# Changing a helical minibinder against a Lachnospiraceae hydrolase

The binder covers a helical surface on an alpha/beta hydrolase family protein from Lachnospiraceae, where hydrophobic side chains lie among polar and charged ones. All structures and binding effects described here come from calculation, not experiment.

Target sequence, possibly one domain of the protein: MKSDKLAVVFPGMGYHSDKPLLYYAKKLARAHGYEVIEISYDFQIRAKDIMNDKEAKMEAFQHAVIETRKQLSKVNYEDYNDVVFIGKSIGTAVAAYFDKENGINARHIVFTPVPETFNHLRDNCGIVFHGTADPWCGTELVESKCKEFQLELFKVADANHSLETDDPIIDCRRLPEIVDKVNEMF

Starting binder, 63 residues: NVENAEEAVEFSGVYALFVMNSDDPEARRKAAEFKRRLKRAVRAGASKEEIMKMYRELKASLQ

Predicted structure:
């Protein structure tokens, strides 16, 4: 057997698997002996164009689910003793939905959730990273939901939906503590 | 984009599940009926186009 541990990466709309959060998360997974599968979507619209459009966001989620099903159609979860889903933004909602619908019981790394993510997450299933200046999901909601569902919460002060600020030096200096926290999941 | 009947079933089913979890009992009732209709349509060999038409009708009925 090649590996008994699986990590699946669920990107955001414009946040690809090679951007910092997902890049380091998948490298950490590989360093710990996980097989890594990276999901890709082909969205026709930009996230900023639908941020306030509830119907368009729902449709994007629907499309992401069918793409995820196609790309994971050959995975036999019974071959793995440990499954981790690593999500970003809309990808956190897709990951949580897919996990619940398929009875996978994955552990979750949730980067910058959207409010809809919490409709699907299981109790005590992992850790949430939240930027306190994130316009997609308010801090009060995230704190309340993480308490309700017994999820670990890591807040990044004044950070946006990418866990970044307007200062790339600050952003770079914050990555080690985020990456160290992600490493604890493996 | 939805490419075949199987994808149309999952695409529309995700929406129906979302509506089933709403606070509106009439919306939940319509979604439940949609799921039953969807199951029958699949057994009857419904095309992608027929399923997507059913989905659009459900969406329109909830406005």
């Amino acid at each position: 057997m090649k590996s008994d541990k699986l990590a699946v990466v669920f990107p955001g709309m414009g946040y690809h698997s090679d951007k910092p959060l997902l890049y380091y998360a998948k490298k950490l997974a590989r360093a710990h002996g996980y097989e890594v599968i990276e999901i890709s979507y082909d969205f026709q619209i930009r996230a900023k164009d639908i941020m306030n459009d509830k119907e368009a966001k729902m449709e994007a989620f629907q499309h992401a689910v069918i793409e995820t099903r196609k790309q994971l159609s050959k995975v036999n979860y019974e071959d793995y003793n440990d499954v981790v889903f690593i999500g970003k933004s809309i990808g956190t909602a897709v990951a949580a939905y897919f996990d619940k619908e398929n009875g996978i019981n994955a552990r979750h790394i949730v980067f910058t959730p959207v409010p809809e993510t919490f409709n699907h997450l299981r109790d005590n299933c992992g850790i949430v990273f939240h930027g306190t200046a994130d316009p997609w999901c308010g801090t009060e909601l995230v704190e309340s939901k993480c308490k309700e569902f017994q999820l670990e919460l890591f807040k990044v002060a004044d950070a946006n939906h990418s866990l970044e600020t307007d200062d790339p030096i600050i952003d770079c200096r914050r990555l080690p503590e985020i990456v160290d926290k992600v490493n604890e999941m493996f | 984009n939805v490419e075949n009947a199987e994808e149309a079933v999952e695409f529309s089913g995700v929406y129906a599940l979302f509506v089933m979890n709403s606070d509106d009992p009439e919306a939940r009732r319509k979604a439940a009926e949609f799921k039953r209709r969807l199951k029958r349509a699949v057994r009857a060999g419904a095309s992608k186009e027929e399923i997507m038409k059913m989905y659009r009708e459900l969406k329109a009925s909830l406005q």

On the target, Met58, Phe61, Val65, Ile66 and Tyr97 offer nonpolar surface around Gln62, with Glu55 toward one end and Arg69 and Lys70 toward the other. The binder lays helix 1 along this site and reaches in from helix 3. Each trial alters the working design, the best so far, and is compared with it.

## Trial 1: phenylalanine 18 to aspartate

The binder's Phe18, in helix 1, rests against the target's Met58. Aspartate here gives a predicted loss and is not kept. The variant has no reliable pose, but a small charged group is probably a poor partner for methionine.

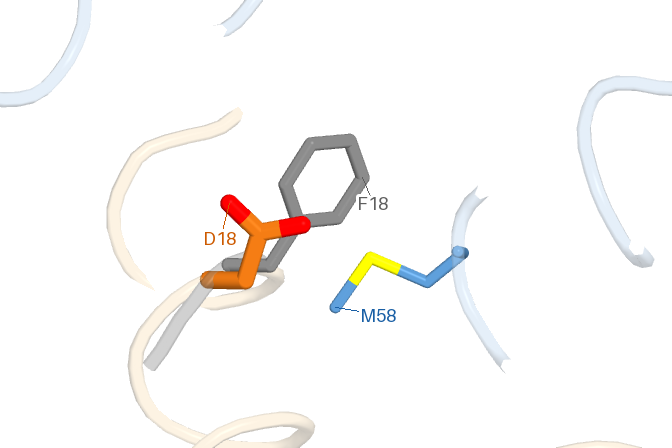
Phenylalanine 18 to aspartate near target Met58, overlaid on the earlier pose, with the old side chain gray, the new one orange and target residues blue. Only one of the repeated predictions is pictured each time, with dashes for its possible hydrogen bonds; some don't hold up in repeat predictions, and the text doesn't count them.

## Trial 2: phenylalanine 11 to proline

Phe11, also in helix 1, touches the target's Glu59, Gln62, His63 and Ile66 and makes a backbone hydrogen bond with Gln62. The calculation strongly disfavors proline. No convincing complex emerges, plausibly because proline lacks an amide hydrogen and distorts the helix.

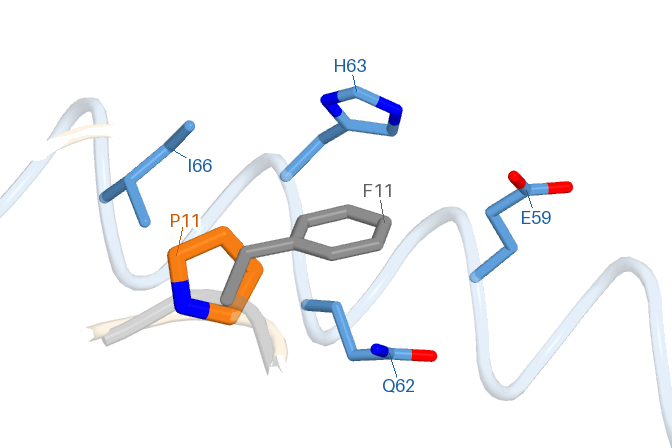
Phenylalanine 11 to proline, overlaid on the earlier pose, with target Glu59, Gln62, His63 and Ile66.

## Trial 3: glutamate 3 to tyrosine

Glu3, in the binder's opening loop, forms a salt bridge with the target's Lys70. The tyrosine variant scores below the working design. Its placement is uncertain, though losing a negative charge beside lysine is a reasonable explanation.

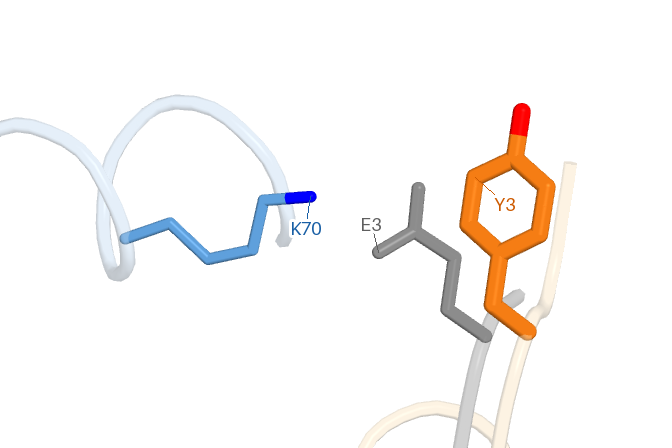
Glutamate 3 to tyrosine, with target Lys70.

## Trial 4: tyrosine 55 to lysine

From helix 3, the binder's Tyr55 hydrogen-bonds to the target's Gln62. Lysine brings a large predicted loss. The model cannot place this variant with confidence; a flexible, charged chain presumably cannot replace a hydroxyl held in position by a rigid ring.

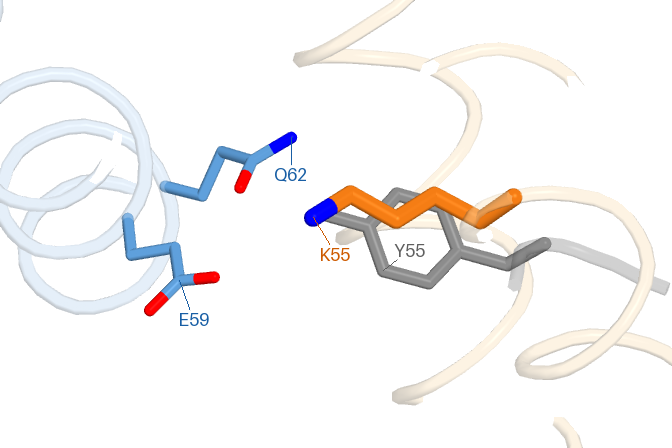
Tyrosine 55 to lysine, with target Glu59 and Gln62.

## Trial 5: phenylalanine 18 to tyrosine

Phe18 is the binder ring lying against the target's Met58. Tyrosine is favored by the calculation and enters the working design. It keeps the same contact, which, alongside the aspartate result, suggests that an aromatic ring suits this spot. The contacts do not reveal why the hydroxyl helps.

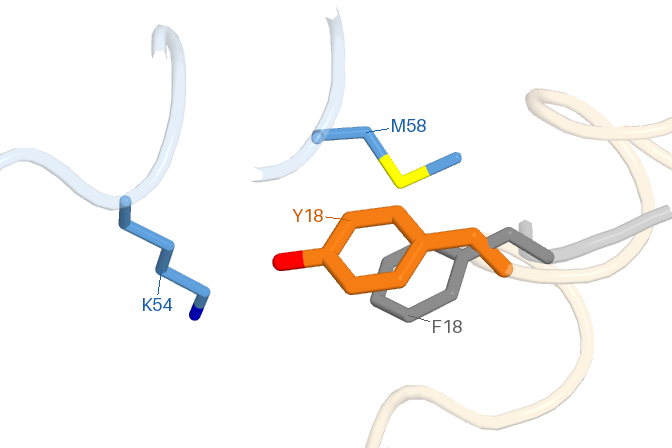
Phenylalanine 18 to tyrosine, with target Lys54 and Met58.

## Trial 6: asparagine 1 to serine

The binder's Asn1 only grazes the target's His63, Ile66 and Lys70. Serine scores about level, so asparagine stays. A backbone hydrogen bond with Lys70 appears, but may be worth little at a mobile chain end.

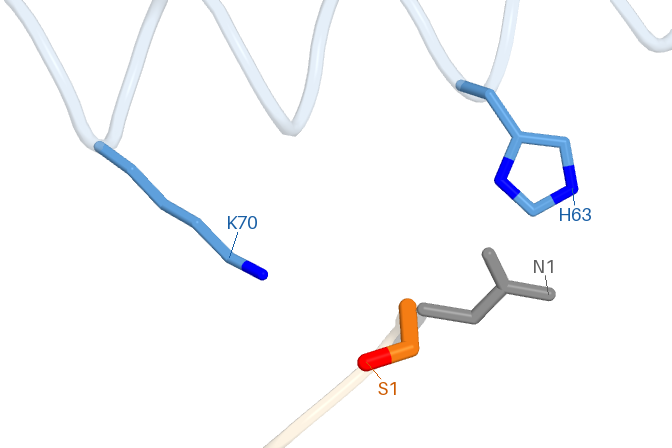
Asparagine 1 to serine, with target His63 and Lys70.

## Trial 7: phenylalanine 11 to leucine and valine 14 to leucine

Phe11 contacts the target's Gln62, His63 and Ile66, while Val14, a turn further along, nestles among its Phe61, Gln62, Val65 and Tyr97. Together the leucines score far below the working design, with no dependable pose. Leucine may overfill the space around position 14, but neither change is tested alone.

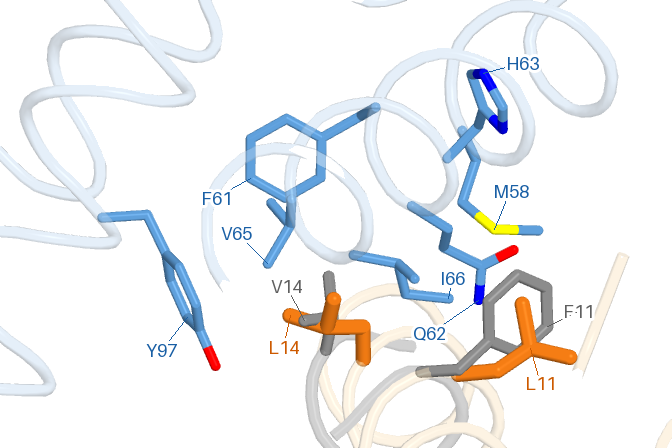
Phenylalanine 11 and valine 14 to leucine, with target Met58, Phe61, Gln62, His63, Val65, Ile66 and Tyr97.

## Trial 8: glutamate 7 to lysine

Glu7, early in helix 1, lies against the target's Ile66 and pairs with its Lys70. Reversing the charge is heavily disfavored by the calculation. The binding arrangement becomes uncertain, and repulsion from the target's Arg69 and Lys70 is the likely cause.

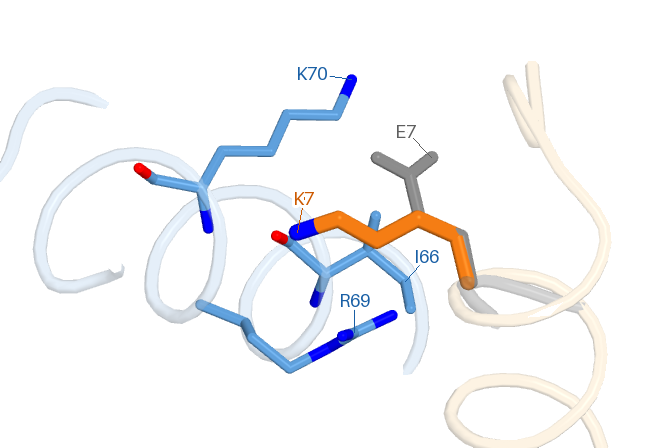
Glutamate 7 to lysine, overlaid on the earlier pose, with target Ile66, Arg69 and Lys70.

## Trial 9: glycine 13 to lysine

Gly13, in helix 1, has no lasting contact with the target. Lysine yields a predicted gain and is carried forward. It forms a salt bridge with the target's Glu101, and the binder's Glu6 gains one with Arg69. Both may contribute, as may replacing glycine with a residue that better supports a helix.

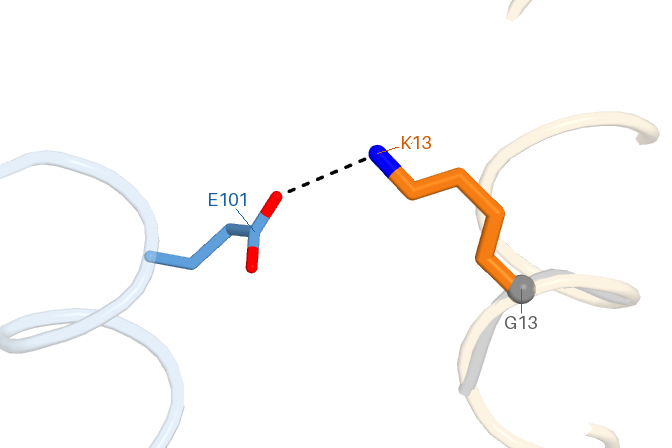
Glycine 13 to lysine, with target Glu101.

## Trial 10: leucine 17 to valine

Leu17, further along helix 1, touches the target's Tyr97 and His120. Valine scores above it and is adopted. It retains only Tyr97, and the binder's Glu3 loses its bridge to Lys70. A compact side chain may fit better, though the contacts alone do not explain the improvement.

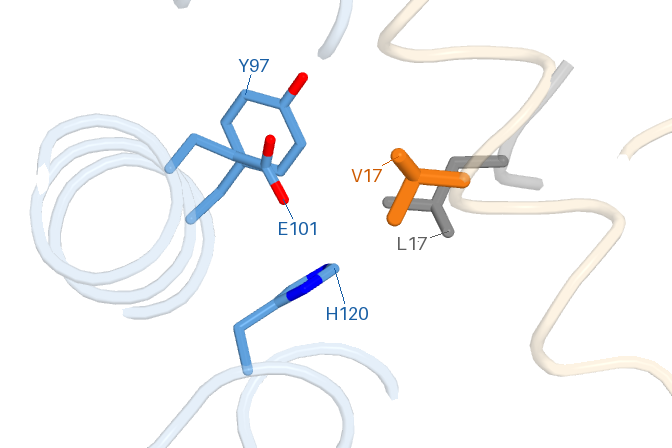
Leucine 17 to valine, with target Tyr97, Glu101 and His120.

## Trial 11: phenylalanine 11 to tyrosine

Phe11 still meets the target's Gln62, His63 and Ile66. Tyrosine leaves predicted binding essentially unchanged and is not taken up. It keeps the backbone hydrogen bond and packing with Gln62 and still touches Ile66, so the lost His63 contact seems to matter little.

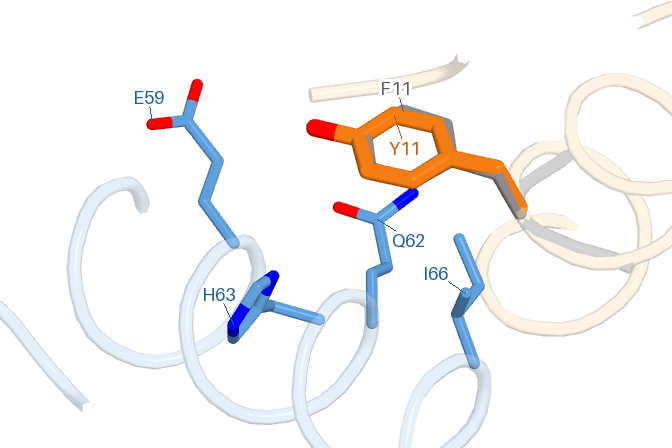
Phenylalanine 11 to tyrosine, with target Glu59, Gln62, His63 and Ile66.

## Trial 12: asparagine 1 to serine and glutamate 7 to aspartate

Asn1 now makes a backbone hydrogen bond with the target's His63, while Glu7 touches Ile66 and pairs with Lys70. The calculation favors the combination, and both changes stay.

Ser1 keeps the hydrogen bond, and Asp7 bridges both Arg69 and Lys70 while still touching Ile66. The binder's Glu3 regains Lys70, but its Lys13 loses Glu101. Serine alone was neutral in an earlier design, which points toward the shorter acid being better placed, without proving it.

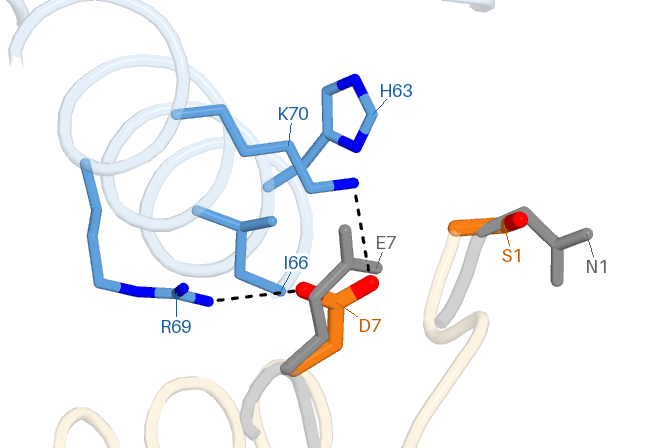
Asparagine 1 to serine and glutamate 7 to aspartate, with target His63, Ile66, Arg69 and Lys70.

## Trial 13: lysine 48 to valine

Lys48, in helix 3, makes no consistent contact with the target. The calculation is indifferent to valine, so lysine remains. Valine makes no steady contact either, which probably explains the tie, although the binder's Glu3 again loses its bridge to Lys70.

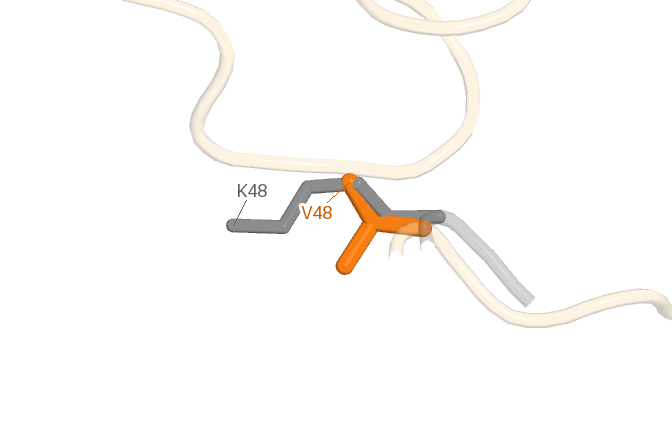
Lysine 48 to valine, with no target residue near enough to draw.

## Trial 14: phenylalanine 11 to alanine and lysine 59 to tyrosine

Phe11 touches the target's Gln62 and Ile66, and Lys59, in helix 3, forms a salt bridge with its Glu55. The pair produces a predicted gain and joins the working design.

Ala11 gives up Ile66 but keeps the packing and backbone hydrogen bond with Gln62. Tyr59 leans against Glu55, and the binder's Glu6 loses a packing contact with Arg69. Apparently neither the ring at 11 nor the charge at 59 is essential. Alanine may steady the helix and tyrosine may add useful surface, but their effects cannot be separated.

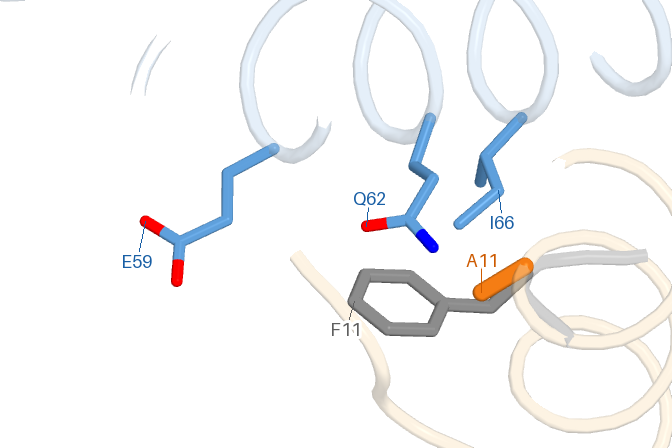
Phenylalanine 11 to alanine, with target Glu59, Gln62 and Ile66.

## Trial 15: glutamate 6 to aspartate and glutamate 10 to leucine

Both binder glutamates form salt bridges with the target's Arg69, and Glu10 also lies against Val65 and Ile66. The result is a large predicted loss, with no trustworthy pose. Shortening one acid and removing the other may leave Arg69 poorly paired, though either change could dominate.

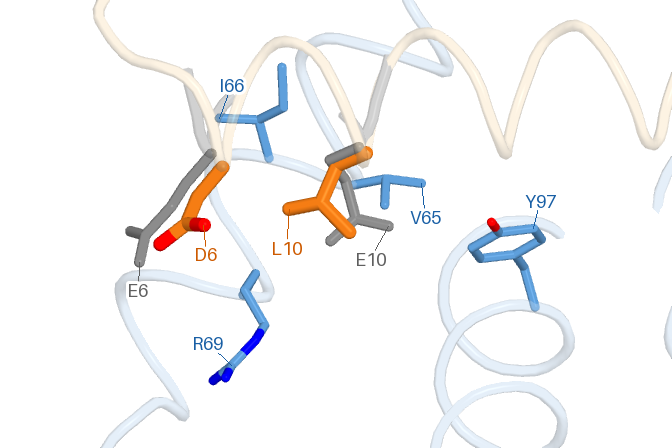
Glutamate 6 to aspartate and glutamate 10 to leucine, with target Val65, Ile66, Arg69 and Tyr97.

## Trial 16: aspartate 7 to methionine and tyrosine 55 to histidine

Asp7 touches the target's Ile66 and bridges Arg69 and Lys70, while Tyr55 hydrogen-bonds to its Gln62. This variant scores far below the working design and cannot be placed reliably. Methionine cannot form the bridges, and the shorter histidine may not reach Gln62; either could be responsible.

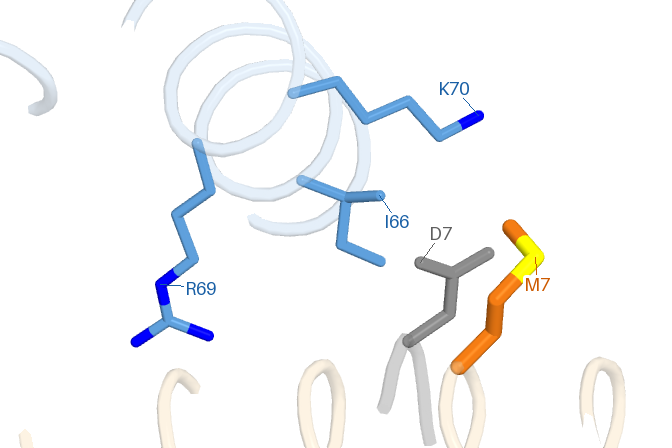
Aspartate 7 to methionine, with target Ile66, Arg69 and Lys70.

## Trial 17: aspartate 7 to phenylalanine and tyrosine 15 to arginine

Asp7 pairs with the target's Arg69 and Lys70, and Tyr15, in helix 1, now rests on its Met58. The calculation strongly disfavors these changes and leaves the pose unresolved. Losing the acid is a likely factor, but arginine may also cover methionine less well than a ring does.

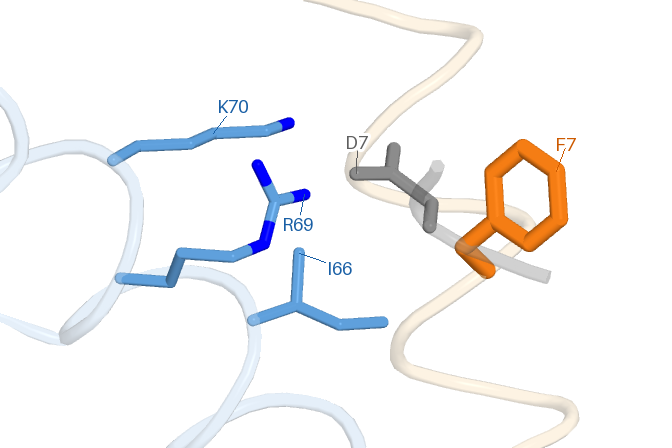
Aspartate 7 to phenylalanine, overlaid on the earlier pose, with target Ile66, Arg69 and Lys70.

## Trial 18: valine 17 to glycine and asparagine 21 to threonine

In helix 1, Val17 contacts the target's Tyr97 and Asn21 its Asn119. A large predicted loss follows. Thr21 still meets Asn119 and the binder's Glu6 regains packing with Arg69, but Gly17 holds no contact. Lost packing and a more flexible helix make glycine the likelier cause, although threonine may share the blame.

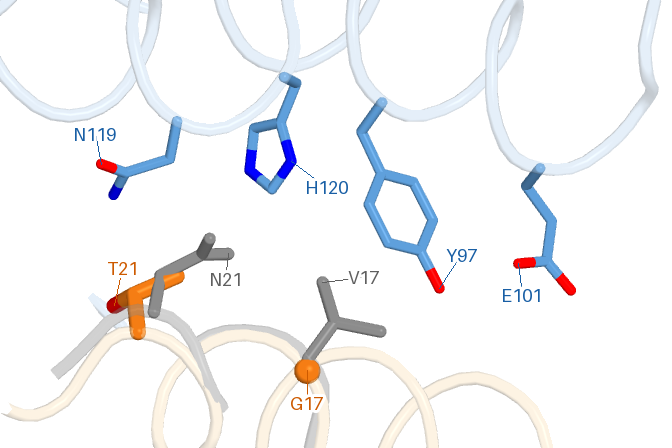
Valine 17 to glycine and asparagine 21 to threonine, with target Tyr97, Glu101, Asn119 and His120.

## The final design

The best design overall comes from trial 14 and carries Ser1, Asp7, Ala11, Lys13, Val17, Tyr18 and Tyr59. It scores far above the starting binder, with a confidently predicted interface.

Final sequence: SVENAEDAVEASKVYAVYVMNSDDPEARRKAAEFKRRLKRAVRAGASKEEIMKMYRELYASLQ

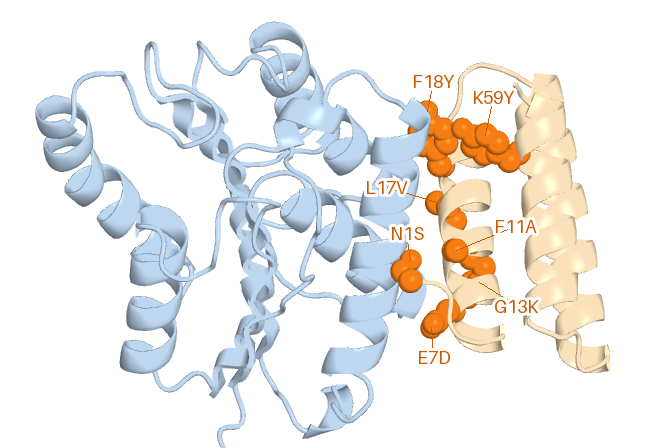
The final complex, with the target pale blue, the binder pale orange and side chains that differ from the start as orange spheres.

## What this target wants from a binder

The predictions favor acidic side chains facing the target's Arg69 and Lys70, supplied by the binder's Glu3, Glu6, Asp7 and Glu10. The evidence is strongest at position 7, where every variant lacking an acid suffers a large predicted loss, although only lysine is tested alone.

Along helix 1, the calculation favors compact nonpolar residues: Val14 among the target's Phe61, Val65 and Tyr97, and Val17 against Tyr97. Further across, the rings of Tyr15 and Tyr18 cover the target's Met58. From helix 3, Tyr55 hydrogen-bonds to the target's Gln62 and Tyr59 rests on Glu55. Binder position 11 accommodates alanine or an aromatic ring, each retaining the backbone hydrogen bond with Gln62. Lysine is preferred over glycine at 13, though its salt bridge does not persist.

The predictions argue against proline at 11, aspartate at 18, lysine at 55 and removing negative charge near the target's basic pair. Leucine at 14 and glycine at 17 also look risky, but that evidence comes only from paired changes.